# Recognition of FlgN by an antibody Fv

The target, the FlgN protein from Rhabdochlamydia: MASQKNWNQLHEEIKINLQKEVYLMRELLANLHQEILDKEHSMQIMQQRQSLLERLNQARELRLVATQKLETLIDPSNKDLKLEQIMPLDDEQTTEVLSLNDQLGALTKKMNQQNIDNQSSLKQQRRLKPKSPRKKTAIATEEKNTSQ

The starting antibody Fv: VH: EVQLQQSGPELVQPGASVKISCKTSGYTFTDHYMHWVKQSHGKSLEWIGGINPGTGYTSYKQSFKDKATLTVDKSSSTAYMELNSLTSEDSAVYYCATSNFDYWGQGTLVTVSA VL: DILLTQSPAILSVSPGERVSFSCRASQSVGFFLHWFQQRINGSPRLLIEYADIRASGIPSRFSGSGSGTDFTLTINSVESEDIADYYCQQIESDPFTFGSGTKLEIK

Folding the sequences together gives this model.
Amino acid sequence: MASQKNWNQLHEEIKINLQKEVYLMRELLANLHQEILDKEHSMQIMQQRQSLLERLNQARELRLVATQKLETLIDPSNKDLKLEQIMPLDDEQTTEVLSLNDQLGALTKKMNQQNIDNQSSLKQQRRLKPKSPRKKTAIATEEKNTSQ
Amino acid sequence: EVQLQQSGPELVQPGASVKISCKTSGYTFTDHYMHWVKQSHGKSLEWIGGINPGTGYTSYKQSFKDKATLTVDKSSSTAYMELNSLTSEDSAVYYCATSNFDYWGQGTLVTVSA
Amino acid sequence: DILLTQSPAILSVSPGERVSFSCRASQSVGFFLHWFQQRINGSPRLLIEYADIRASGIPSRFSGSGSGTDFTLTINSVESEDIADYYCQQIESDPFTFGSGTKLEIK
């Protein structure tokens, strides 16, 4: 009774937090891409990223804790079970969870590549750093530094 | 659930302006870029521009820079696009879409009477 | 602006057939390429994001492949509900652009 209820709750926690992780990883990839497209608001883009990362880490932690509890229910002496070993017995739910996990892996790979590309792009832009004011909210431009 | 609800159809005269709304729910409005897309009858999709509600940054396709103005109202989680100096070439369905283009509004038909 | 060339303009197939849609970019877009389905009177529906990732709720018969300049959308067994226009889109650089579309018809 209690073990079966815990079993069902833990499987649902894994699925829900995988769904959150996939969603947040997509938003992180978009945020990293925006960093290249919008140089004027880089601090705000970084703040948005920090919020997304915090939420991603929270979802990941909840999923990993639920996973660890399921591993204990399956075999108290066995740790590091694979996802397919702890999956729900329902074929449809198993397919959904494995698909979410595959999506998360693919998104992680693309996010890592985008981080590399962003670092390269930012280095090139630092060499070409413009001095002109931007259109957004500048009331006074940095006049110049050659004054007398 | 993420939803983008656009304002209803517009029938307008040439030279007028129209302002289309896109009210959002089911996500944090300021965390997501909002895109606007034009589709003329029987034609492909054309990106107009986008706005980041959290940063205020806007970007426009060059051909729309003098045609469209994108704004947001953070308090109501609503994005707006204003189209000015309307001509028959502006008759189209206009969509709003989220940052990854994974959610779209239902579209707003704008008809500029000849 | 990055030009996306979709071919062919019209695909006509029988139910159950495998069909592939082509999208070619005028310059590299990396993996920043999306695929959309648009049924008559409908909004665009994201099918494939970032070249090869199926969007949420998209049937497994849809898949995407490619990177750089050459991209393919595949339906491995066409169903009658797949009658629609299909568009590719690049989001690598401003302005974001769409292909001209491929119309899928059932014989």

Residues are numbered sequentially along each chain, without an antibody numbering scheme. H: and L: mark the antibody's heavy and light chains, and unprefixed residues belong to the target.

The site was mostly helical, with one face running from Y23 to L37 and another from Q103 to Q114. The light chain bridged the two, while the heavy chain reached across the first toward loop residues D38 and H41 and on to Q44, Q48 and R55. Every structure and effect described here was computed, not measured.

## Round 1: L:F31L

L:F31, in CDR-L1, lay against L29, K110 and Q113. Predicted binding under its replacement by leucine was severely impaired.

The variant could not be placed on the target with confidence, so its contacts were unknown. Leucine remained hydrophobic but lacked a flat ring, which may have been needed to span the two faces.

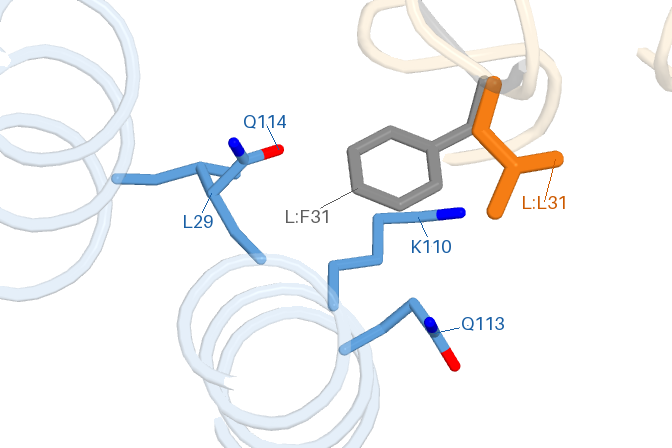
L:F31L laid onto the earlier pose, with the old side chain in gray, the new one in orange and target residues L29, K110, Q113 and Q114 in blue. Each close-up shows one of several predicted models, with close polar atoms joined by dashes; the text counts only contacts that most of the models share.

## Round 2: H:Y57W

H:Y57, in CDR-H2, rested on D38 and H41. The computed effect of tryptophan here, judged against the running best, was neutral, and tyrosine stayed.

Tryptophan touched H41 but no longer D38. A larger ring apparently had nothing more to offer this polar loop.

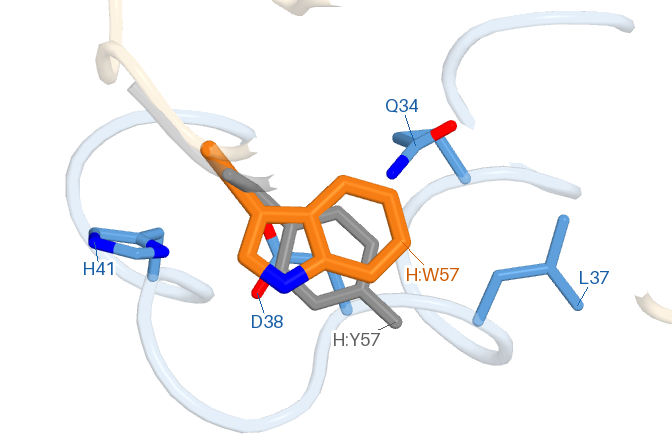
H:Y57W with Q34, L37, D38 and H41.

## Round 3: L:F31V

Valine was next tried in place of L:F31, the ring that met L29, K110 and Q113. Relative to the running best, it made the predicted interaction far weaker.

Again no reliable pose emerged. The results for both aliphatic residues suggested that hydrophobicity alone could not substitute for phenylalanine's reach and shape.

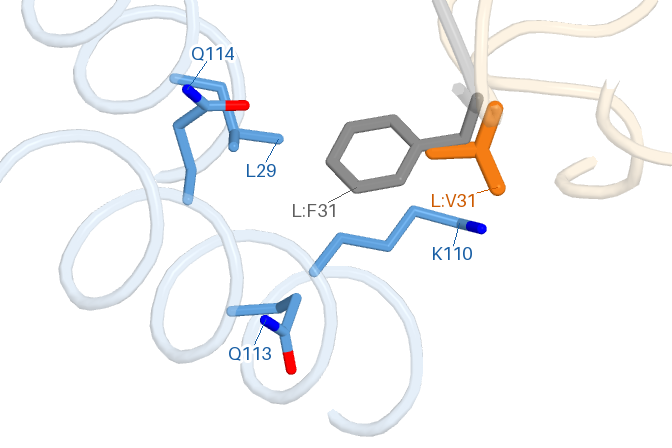
L:F31V with L29, K110, Q113 and Q114.

## Round 4: H:T30V

H:T30, in CDR-H1, made a backbone hydrogen bond to Q48. Introduced into the running best, valine produced no net change in modelled binding and was not kept.

The bond survived, as was reasonable for a main-chain contact. Threonine's hydroxyl seemed dispensable.

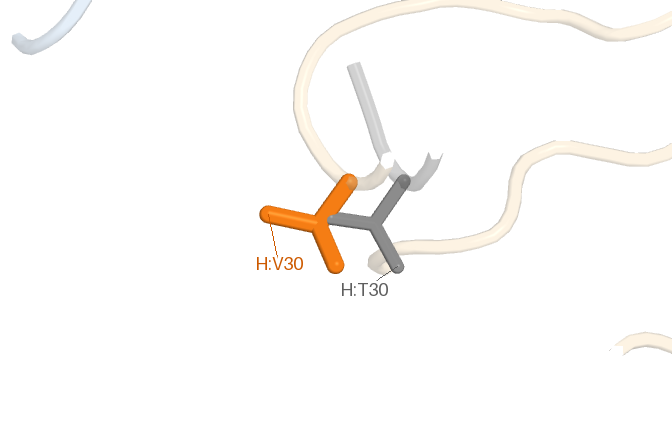
H:T30V, with no target residue close enough to be drawn.

## Round 5: L:I91V

L:I91, in CDR-L3, hydrogen-bonded to H33 through its backbone. Shortening it to valine moved predicted binding essentially nowhere, and isoleucine remained.

The backbone bond persisted, and elsewhere H:N100 settled against R26. Isoleucine's extra carbon probably contributed little.

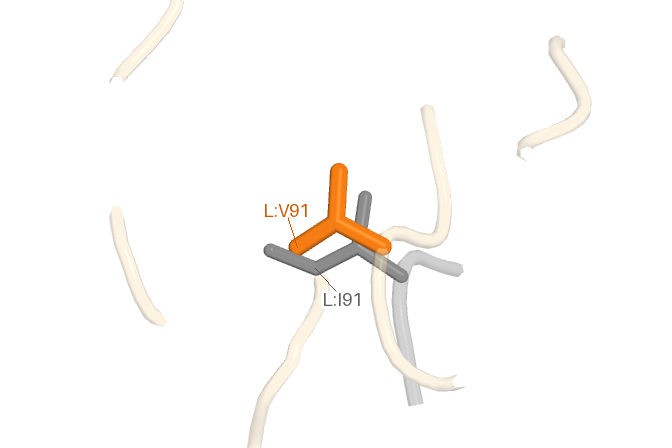
L:I91V, with no target residue near enough to appear.

## Round 6: L:I91T

The same isoleucine, with its backbone bond to H33, was then changed to threonine. Bearing this replacement, the antibody was predicted to bind more strongly, and it became the running best.

The bond to H33 held, while H:D102 in CDR-H3 gained contact and a salt bridge with R26. Since the similarly sized valine had been neutral, the hydroxyl was the likely cause. It may have acted indirectly by adjusting neighboring loops, though the contacts did not show how.

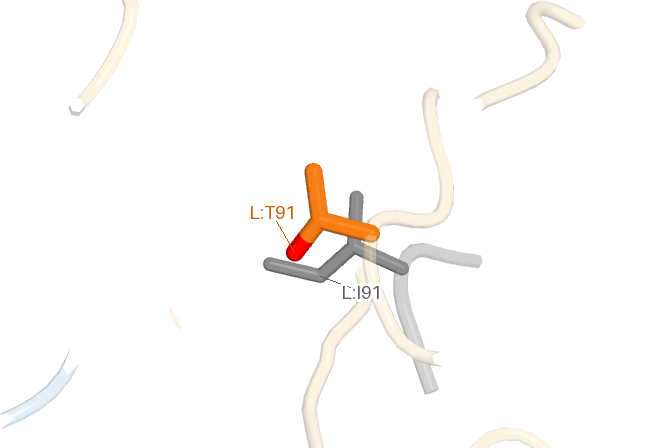
L:I91T, with no target residue within drawing distance.

## Round 7: L:Y50I

L:Y50, in CDR-L2, leaned on L29 and K110 and formed a backbone hydrogen bond with the latter. With isoleucine in its place, computed binding was impaired, so tyrosine was retained.

Isoleucine still touched both residues, but the hydrogen bond disappeared and L:I53 lost contact with A106. Tyrosine probably suited this spot by combining a broad packing surface with a polar tip.

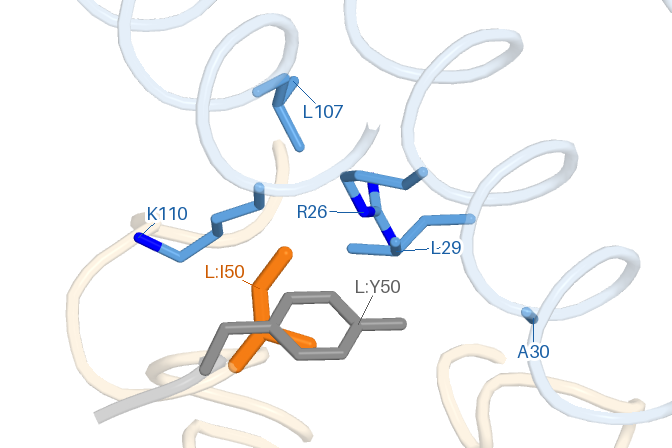
L:Y50I with R26, L29, A30, L107 and K110.

## Round 8: L:I53Y

L:I53, also in CDR-L2, nestled among Q103, A106, L107 and K110. The predicted effect of tyrosine was a large reduction in binding, and the running best stood.

Tyrosine kept L107, reached V22 and R26, and hydrogen-bonded to Q103. However, it left A106 and K110, and L:Y50 lost its hydrogen bond to K110. The ring was probably too bulky for this seat, and its new contacts did not make up for the disturbance.

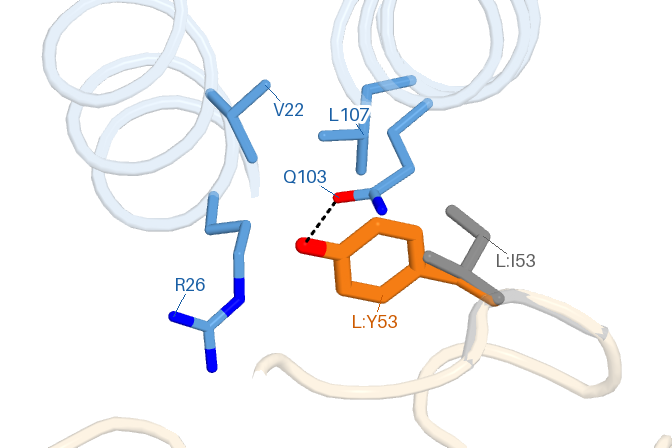
L:I53Y, with the old binder laid onto the new pose, beside V22, R26, Q103 and L107.

## Round 9: H:Y57G

Glycine removed the side chain of H:Y57, which had covered D38 and H41. This made the modelled interaction stronger, giving a new running best.

Glycine only grazed those residues, and H:D102 no longer sat close to the like-charged E27. Removing the ring may have let the heavy chain settle with less repulsion. Contact with the loop had apparently been of little value in itself.

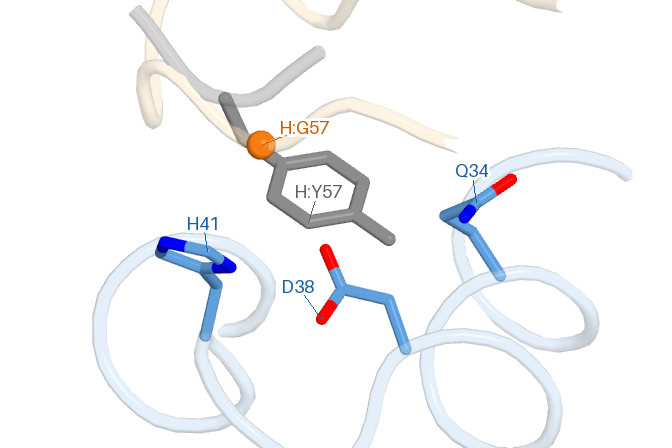
H:Y57G with Q34, D38 and H41.

## Round 10: L:F96Y

L:F96, in CDR-L3, pressed against L37. Tyrosine produced no net change in predicted binding and was not carried forward.

The new ring scarcely met L37, while H:T55 gained contact with Q48. An added hydroxyl offered no evident advantage beside a leucine.

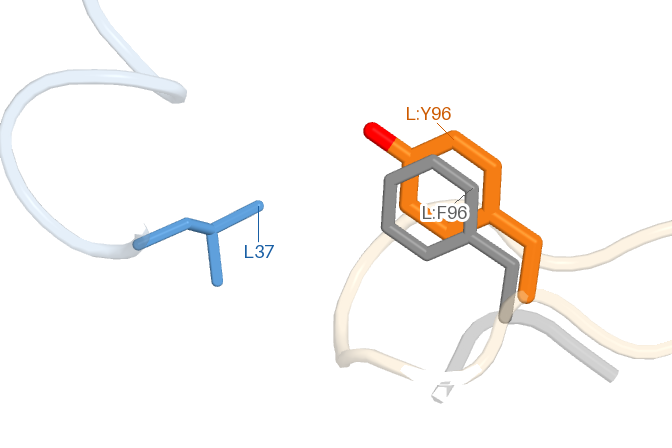
L:F96Y with L37.

## Round 11: L:D94L

L:D94, in CDR-L3, only brushed L37. Replacing it with leucine left computed binding about where it was, and aspartate stayed.

The leucine did pack against L37. The pairing was chemically sensible, and the contacts did not explain why it brought no gain.

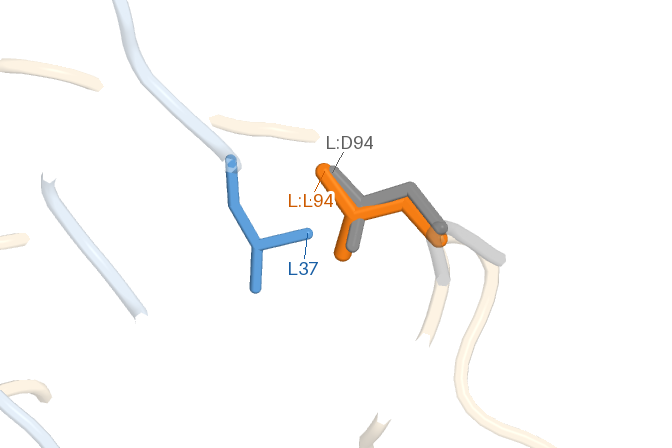
L:D94L with L37.

## Round 12: L:F32N

L:F32, in CDR-L1, lay against H33 and Q114. With asparagine there, the antibody was predicted to bind more strongly, and this became the running best.

Asparagine hydrogen-bonded to both residues. Elsewhere, H:Y33 and H:W47 gained contact with L37, and H:N52 bonded to Q34. L:F31 left L29, and L:T91 and L:E92 lost their backbone bonds to H33. A small amide probably matched the polar histidine and glutamine better than a phenyl ring, although the wider rearrangement may also have contributed.

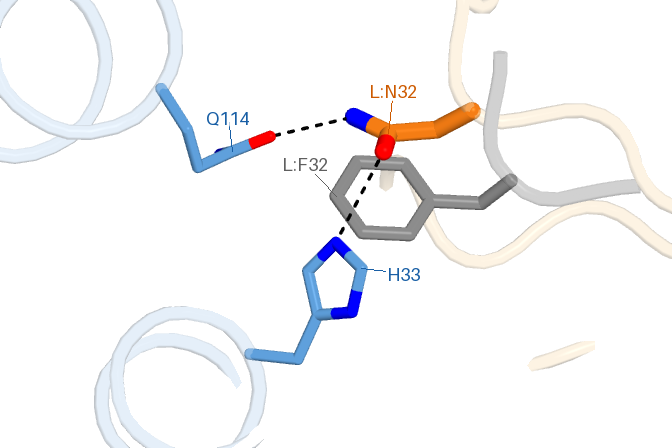
L:F32N with H33 and Q114.

## Round 13: L:E49Y

The framework residue L:E49 lay against R26 and formed a salt bridge with it. Expected binding under replacement by tyrosine was impaired, and glutamate was kept.

Tyrosine touched R26 and L107 and hydrogen-bonded to Q103, but could not preserve the salt bridge. L:Y50 gained L107, both it and L:T91 lost their packing against H33, and L:T91 regained its backbone bond to that residue. The missing charge pair was the likeliest cost.

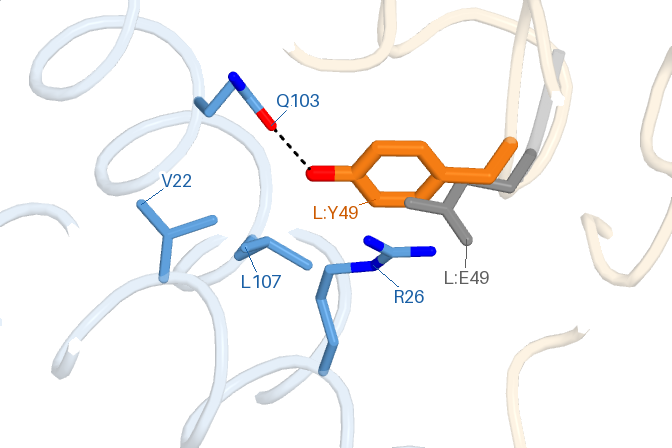
L:E49Y with V22, R26, Q103 and L107.

## Round 14: H:G57N

H:G57, barely within reach of D38 and H41, was changed to asparagine. The predicted effect was neutral, so glycine remained.

Asparagine met H41 and hydrogen-bonded to Q44, while H:N52 packed against Q34 and L:F96 against H33. Taken together, the variants here suggested that avoiding a large ring mattered more than adding contacts.

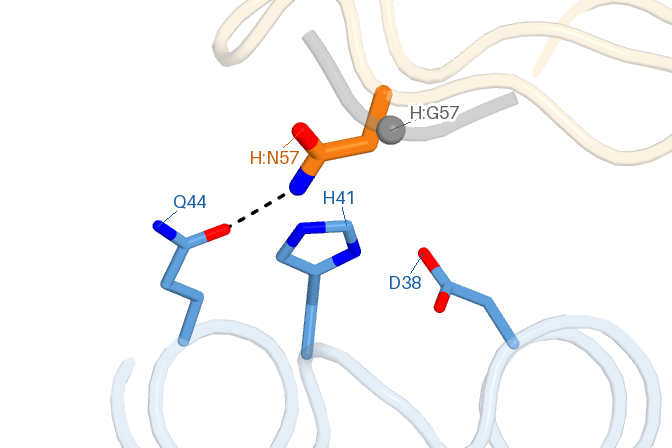
H:G57N with D38, H41 and Q44.

## The final design

The best design overall came from round 12 and carried L:I91T, H:Y57G and L:F32N. It was predicted to bind far better than the start, with a confidently modelled interface.

Final sequence: VH: EVQLQQSGPELVQPGASVKISCKTSGYTFTDHYMHWVKQSHGKSLEWIGGINPGTGGTSYKQSFKDKATLTVDKSSSTAYMELNSLTSEDSAVYYCATSNFDYWGQGTLVTVSA VL: DILLTQSPAILSVSPGERVSFSCRASQSVGFNLHWFQQRINGSPRLLIEYADIRASGIPSRFSGSGSGTDFTLTINSVESEDIADYYCQQTESDPFTFGSGTKLEIK

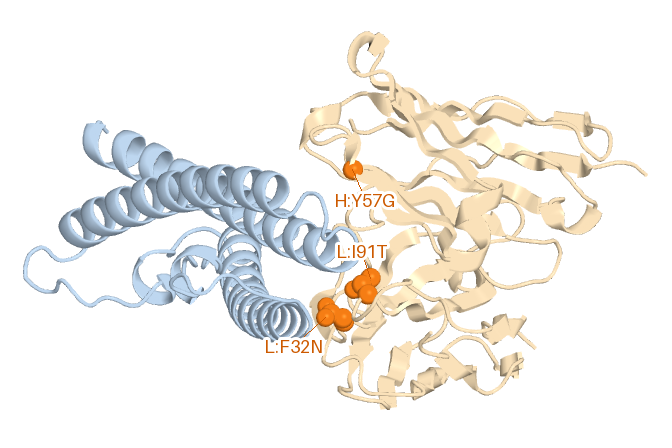
The whole final complex, with the target in pale blue, the antibody in pale orange and the side chains that differ from the start as orange spheres.

## What the target favored

Around K110, the predictions favored the aromatic rings of L:F31 and L:Y50, with the compact L:I53 against A106 and L107. Acidic partners suited R26, supplied by L:E49 and H:D102. Near H33 and Q114, the preference was for small polar residues, asparagine at L:32 and threonine at L:91. Beside the D38 and H41 loop, H:57 was best left small, as glycine or asparagine.

The final model also relied on contacts that no round tested directly: H:H32 with Y23 and E27, H:N52 with Q34 and Q48, L:D52 with K110, and H:Y33 and H:W47 with L37.

The predictions argued against trading the L:31 or L:50 rings for aliphatic side chains, placing large rings at L:53 or H:57, and giving up the charge at L:49. Extra contacts alone were no guarantee of stronger predicted binding.